# Shaping a minibinder for MAU2

The target is MAU2 chromatid cohesion factor homolog from Pancrustacea, a partner of the protein that loads cohesin onto chromosomes. The site is a largely helical surface, with hydrophobic side chains bordered by polar and charged ones.

Target sequence: MSLQPASSQTATTSQDACYISLLGLAEYFRTSQPPNIINCIQCLQALFTFHPPSKVEARTHLQMGQTLMAYTNNIDLARTHLETAWKLSEPLLNFDDVKFDTASLLAELYTQTEQSSLAKAMLRKAIELSQNNVYWHCKLLLQLAQLHANDKEYTLASELLAVGAESAEEANATYLKVLFLLSRAMILMIERKTNDVLALLNSAGAIIDNHITNPHHKEYQRCFS

Starting binder, 63 residues: MSEKEKFIRKFRRFLRFAKYFPPYLKRWAVKLLREVLKNDDDGFFDDDDIDEFEDILDDFEDN

Predicted complex (target, then binder):
């Protein structure tokens, strides 16, 4: 009786309300003080029982993987969820936030599990796919540069930060450009390339003096929050 | 003022601006600054410079 399906039209409408409610409840539990991780995971697990469409399924996997990474030691299960979210989201249009957040978290997970080559490959793929989304493109470039710098591959890190500065310039994202210039200056200073560092510091200083009066600028907060 | 001291003034200004980075980028700046200081076998930074950079590192870790 309770298992009889409603009409496909009515069930679809009720399922959409259910998806919104369960995703909202999961986020509410995750952001509680203290976080209620058990109830968060239960809300996300319940979503899978409704056989959600690909976009909802991918977001559910992303949130499950993110929660498992942040609050548990079950890294293997987190990886399975994030890899499933990537598989589902990679071919989808107008799905950048899930797609690139998944790629970024996978790269972080691969780094934590000492699979640096997989992390770099994931980020290179995501950077290629993100060229029409300046916020994700810049965030992914910065993340990849950090991985290279952590491995002491300073030439590659510097080149990526230069690409990021150019992308920020083309998008008129002045605060992002400053972040790339200053990050690159630090990399070059590790190698004592002081003339190159000075050029970058002068360029960043000019931008700060002329264009940035509040370092909490909206573009900054939107891209790196 | 020497060219070295002019450079260090500008580098210090950059580091103090980095305090306005989000926490993720501040932690990145801390890692990079430690690497900069670690590779100072040639004595590019004097003791006063190192002391100021340690103060900046303390500020980043407190915020």

Every structure here is computed, and every effect comes from comparing modelled interfaces rather than from measurement. Each trial mutates the reference, the best binder so far, and is compared with it.

## The second helix and its neighbour

What happens on changing leucine 25 to tyrosine and tryptophan 28 to phenylalanine?

Prediction: The pair is neutral, and the reference stays. Tyr25 keeps the target's Leu179 and trades Leu142 for Leu182, while Phe28 keeps the target's Gln146 and adds Leu142 and Ser183. The binder's Phe17 and Phe21 lose Leu182, so contacts seem mostly to change hands.

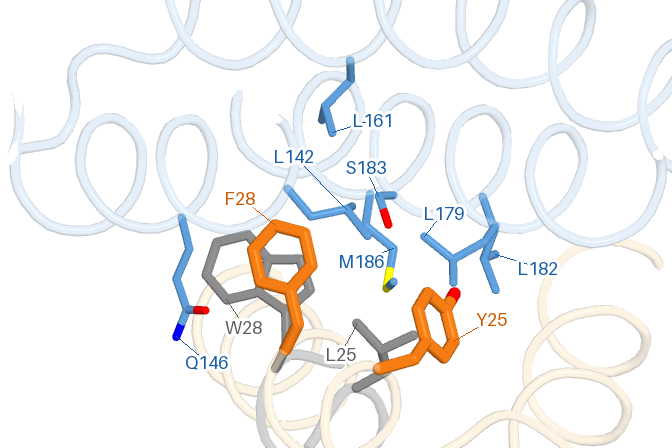
Leucine 25 to tyrosine and tryptophan 28 to phenylalanine, with old side chains gray, new ones orange, and target residues including Leu142, Gln146 and Leu179 blue. Throughout, dashed lines are the polar contacts of just the one model drawn; the text goes by what most predictions agree on, which may be fewer bonds.

In the first helix, how does phenylalanine 14 to leucine fare?

Prediction: It ranks higher and becomes the reference. The ring lies against the target's Leu182, Met186 and Leu201, whereas leucine meets Leu201 and Gly205. A smaller side chain may let the helices settle together more comfortably.

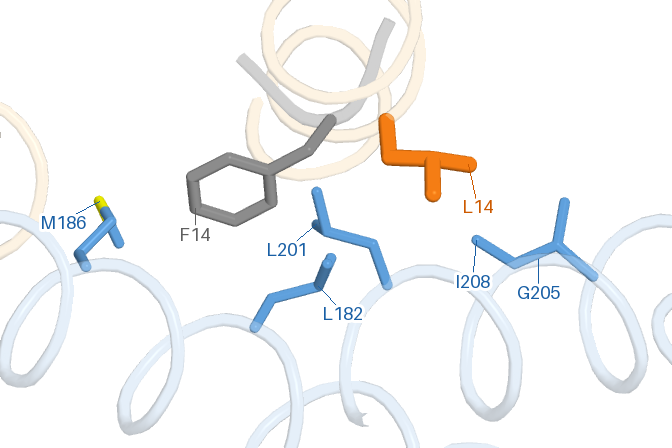
Phenylalanine 14 to leucine, with target Leu182, Met186, Leu201 and Gly205.

What about leucine 14 to glutamate?

Prediction: The mutation is tolerated, without displacing the reference. The binder shifts, and glutamate keeps the target's Gly205 while exchanging Leu201 for Leu182 and Ala204. Since a charge does about as well, leucine's advantage probably owes more to size than to hydrophobicity.

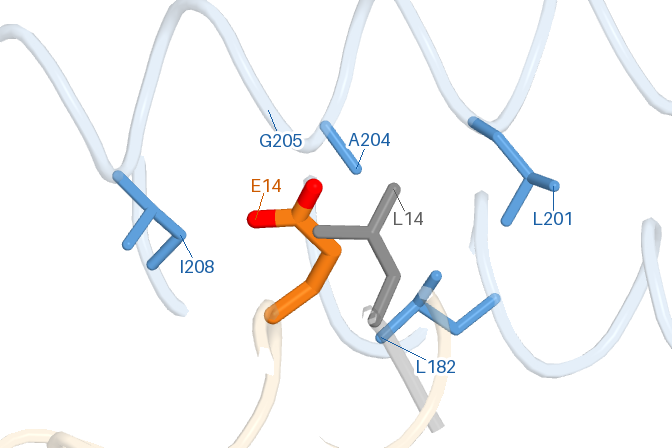
Leucine 14 to glutamate, with target Leu182, Leu201, Ala204 and Gly205.

## The end of the second helix and the loop beyond

What does asparagine 39 to leucine do in the loop?

Prediction: It ranks lower. Leucine retains the backbone hydrogen bond to the target's Arg192 and adds contact with Ile190, but the binder's Phe7 loses the target's Thr194 and Leu198. The local contacts alone do not explain the drop.

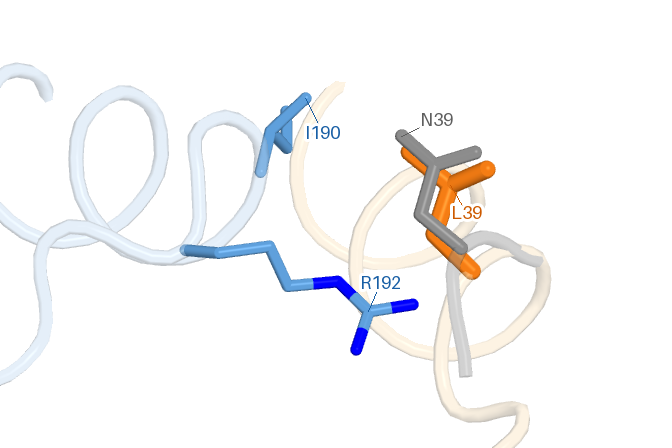
Asparagine 39 to leucine, with target Ile190 and Arg192.

Suppose we change tyrosine 24 to leucine and glutamate 35 to leucine?

Prediction: Together they are strongly deleterious. The pose moves, and position 24 exchanges its hydrogen bond to the target's Gln146 for contact with Lys139. Leu35 touches the target's Ala149 and Ile190 but cannot form glutamate's salt bridge with Lys152. Either polar loss could contribute.

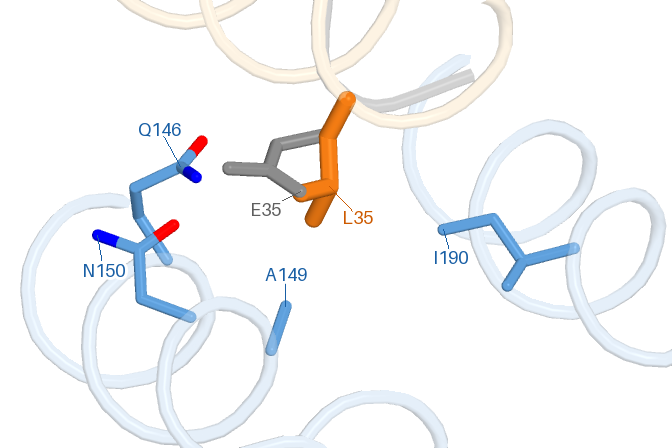
Glutamate 35 to leucine, with the old binder laid onto the new pose near target Ala149 and Ile190.

How does valine 36 to leucine compare?

Prediction: It ranks far lower. Both side chains touch the target's Met189 and Ile190, but the backbone hydrogen bond to Arg192 disappears, and the binder's Phe7 and Phe11 lose some contacts. The longer side chain may crowd this corner.

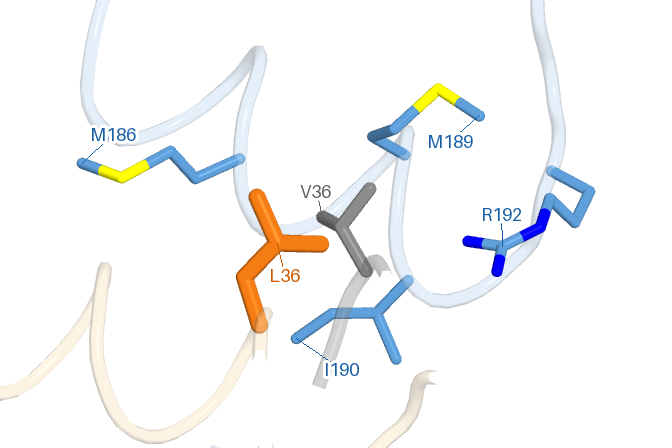
Valine 36 to leucine, with target Met189, Ile190 and Arg192.

And glutamate 35 to tyrosine?

Prediction: The effect is strongly negative, and the model cannot place the binder reliably. Glutamate pairs with the target's Lys152 and rests against Ile190. Both replacements tried here remove the charge, which suggests that the salt bridge matters, though tyrosine's bulk may also hurt.

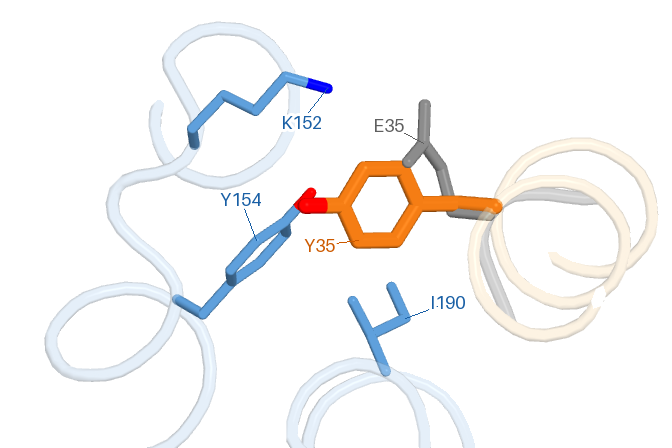
Glutamate 35 to tyrosine, laid onto the earlier pose beside target Lys152, Tyr154 and Ile190.

## The first helix and the loop

What follows from leucine 15 to glutamine?

Prediction: This is expected to weaken binding greatly. Leucine touches the target's Met186, while glutamine finds no lasting partner. The binder moves, and its Arg13 loses a salt bridge to the target's Asp209. A nonpolar side chain may be needed both to cover Met186 and to support the binder's fold.

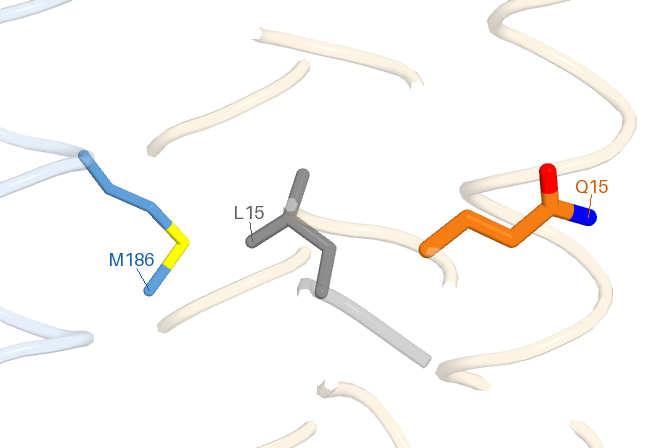
Leucine 15 to glutamine, with target Met186.

How about phenylalanine 17 to isoleucine?

Prediction: The effect is neutral, so the reference stands. Phenylalanine touches the target's Val178, Leu182, Ile208, Ile212 and Tyr220, and isoleucine gives these up for Phe224. New contacts from the binder's Leu14 and Phe21 to the target's Met186 may compensate.

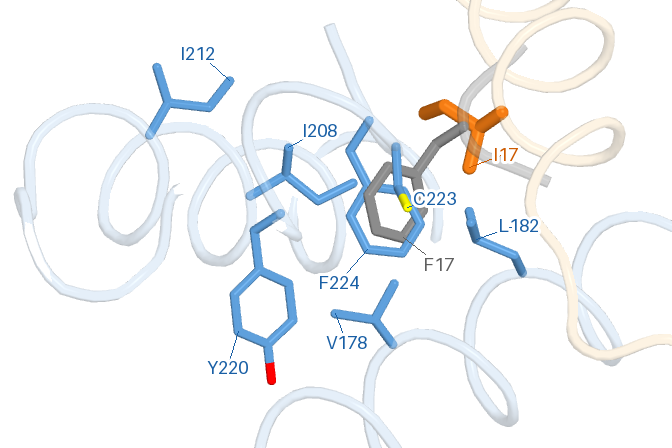
Phenylalanine 17 to isoleucine, with target Leu182, Ile208, Tyr220 and Phe224.

Back in the loop, what comes of aspartate 40 to leucine?

Prediction: It is severely damaging, leaving no dependable binding pose. Aspartate forms a salt bridge with the target's Arg192, which leucine cannot do. The charge may help position the loop.

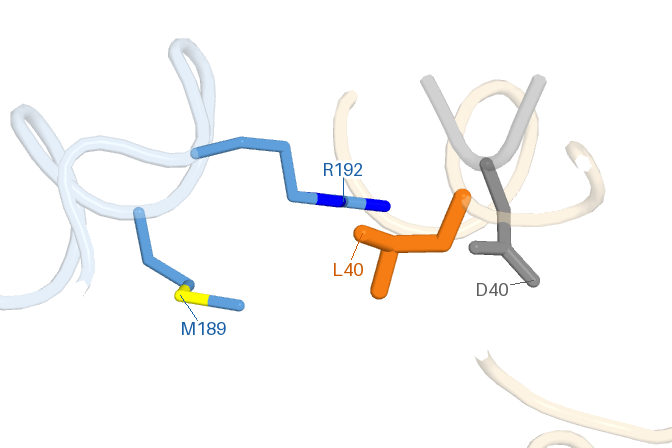
Aspartate 40 to leucine, laid onto the earlier pose near target Met189 and Arg192.

What if we combine phenylalanine 7 to leucine with leucine 14 to aspartate?

Prediction: The pair ranks level with the reference and is not kept. Leu7 preserves the ring's contacts with the target's Met189, Thr194, Val197 and Leu198. Asp14 keeps the target's Leu201 but loses Gly205, and the salt bridge from binder Arg13 to target Asp209 goes. Position 14 again appears to accept a smaller, charged residue.

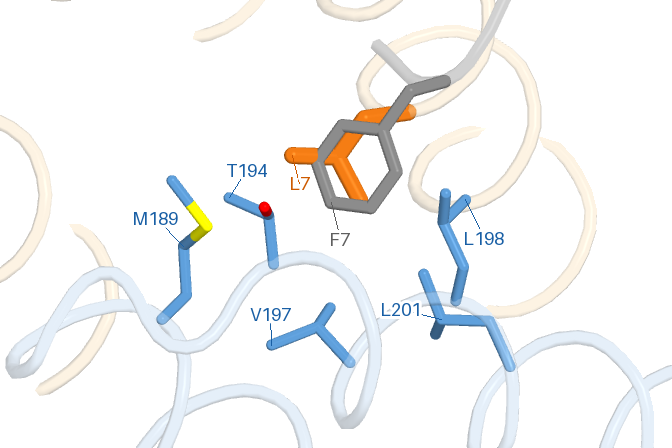
Phenylalanine 7 to leucine, with target Met189, Thr194, Val197 and Leu198.

Where does phenylalanine 17 to histidine rank?

Prediction: Higher, making it the new reference. Histidine leaves the target's Val178, Leu182 and Ile212, keeps Ile208 and Tyr220, and reaches Pro215. It also forms a hydrogen bond to Tyr220, which phenylalanine's ring cannot, and this may account for the gain.

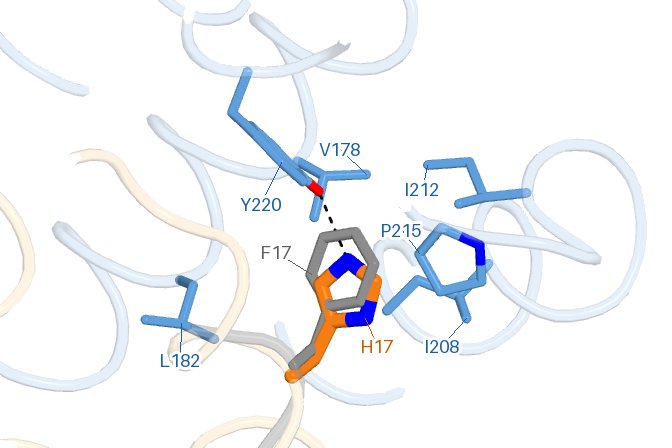
Phenylalanine 17 to histidine, with target Ile208, Pro215 and Tyr220.

With His17 in place, what does asparagine 39 to leucine do?

Prediction: It is deleterious again. In this reference, asparagine hydrogen-bonds to the backbone of the target's Ile190, and its own backbone bonds to Arg192. Leucine only grazes Arg192, and the binder's Asp42 takes over the salt bridge from Asp40. Both attempts suggest that asparagine suits the loop's geometry better.

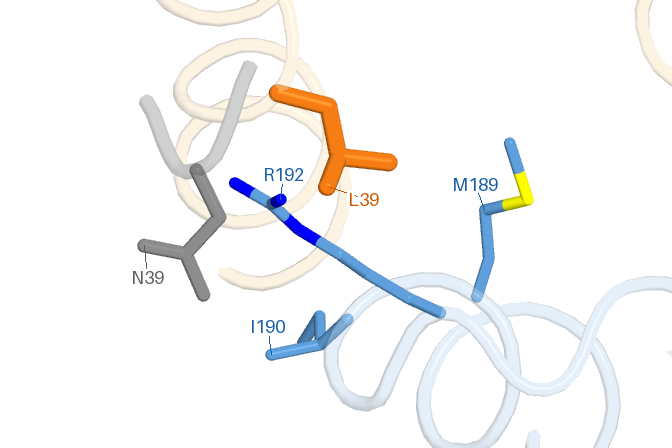
Asparagine 39 to leucine, with target Met189, Ile190 and Arg192.

## Across both helices

What is the result of histidine 17 to leucine with valine 36 to serine?

Prediction: They are tolerated in a shifted pose, and the reference is unchanged. Leu17 loses the target's Pro215 and Tyr220, lying instead along Leu182, Leu201, Gly205 and Ile208. Ser36 keeps the target's Ile190 but loses Met189 and the backbone bond to Arg192. That bond thus seems dispensable here, pointing to bulk as the trouble with Leu36, although these two mutations could offset each other.

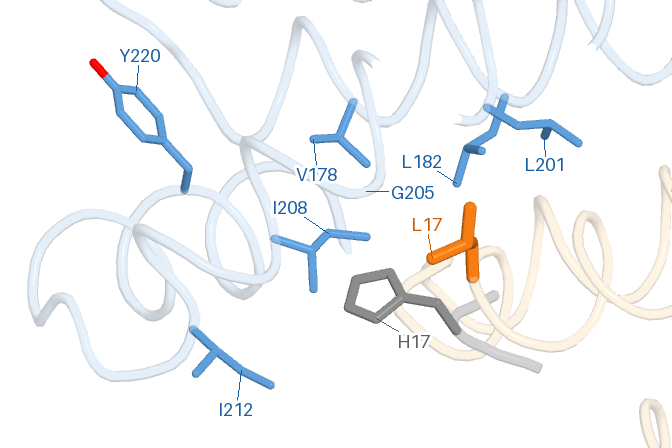
Histidine 17 to leucine, with target Leu182, Leu201, Ile208 and Tyr220.

How do phenylalanine 21 to tryptophan and lysine 31 to phenylalanine fare?

Prediction: The pair is beneficial and becomes the reference. Between the helices, Trp21 keeps the target's Leu179 and Leu182 but loses Tyr220. Lys31 has no consistent partner, whereas Phe31 covers the target's Ala149 and Asn150. The binder's Pro22 and Tyr24 gain the target's Phe224, while His17 loses contact with Pro215 and Tyr220. Wider coverage may help, but neither mutation can be credited alone.

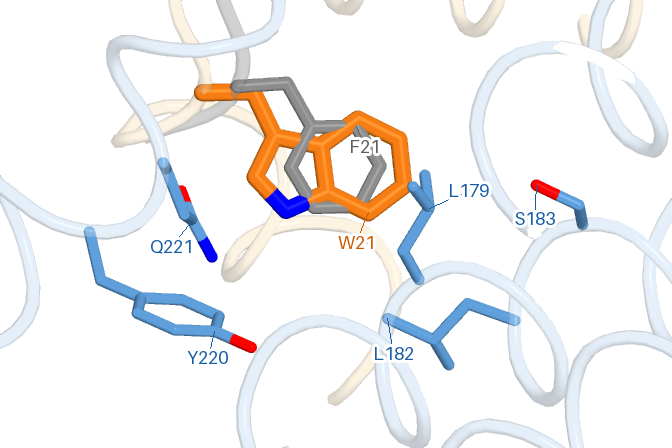
Phenylalanine 21 to tryptophan, with target Leu179, Leu182 and Tyr220.

What happens with lysine 10 to glutamate in the first helix?

Prediction: The effect is negative, and the reference stays. Lysine lies along the target's Leu201 and hydrogen-bonds to Asn202, while glutamate only brushes these and Gly205. Lysine's longer chain and terminal donor probably suit this spot better.

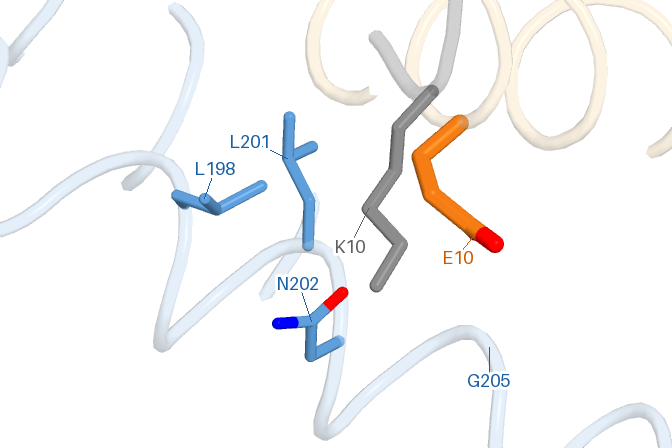
Lysine 10 to glutamate, with target Leu201, Asn202 and Gly205.

## The whole interface

The best design carries phenylalanine 14 to leucine, phenylalanine 17 to histidine, phenylalanine 21 to tryptophan and lysine 31 to phenylalanine. It ranks far higher than the start, with a confidently predicted interface.

Final binder: MSEKEKFIRKFRRLLRHAKYWPPYLKRWAVFLLREVLKNDDDGFFDDDDIDEFEDILDDFEDN

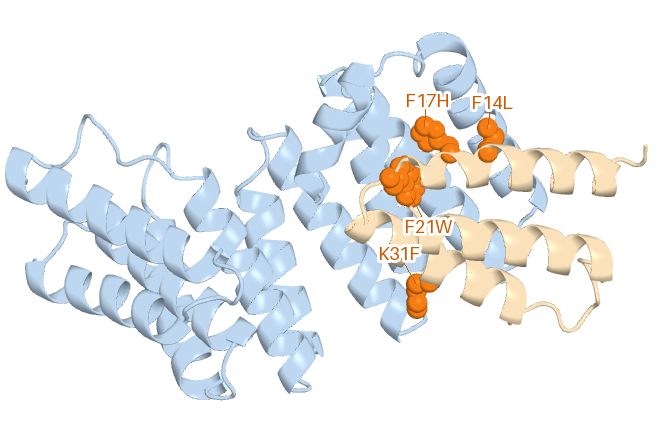
The final complex, with the target pale blue, the binder pale orange and the mutated side chains as orange spheres.

So what does MAU2 want? The predictions favor a hydrophobic centre, with binder Phe7, Phe11, Leu15, Leu32 and Val36 covering the target's surface around Met186, Met189 and Leu198. They favor something smaller than phenylalanine at binder position 14, and histidine at 17, although its bond to the target's Tyr220 is absent from the final model. Trp21 and Phe31 are favored as a pair.

Around that centre, the predictions favor polar partners: binder Glu35 for target Lys152, binder Asn39 and Asp40 for target Arg192, and binder Lys10 for target Asn202. They argue against hydrophobic replacements at 35, 39 and 40, extra bulk at 36, glutamine at 15 and glutamate at 10.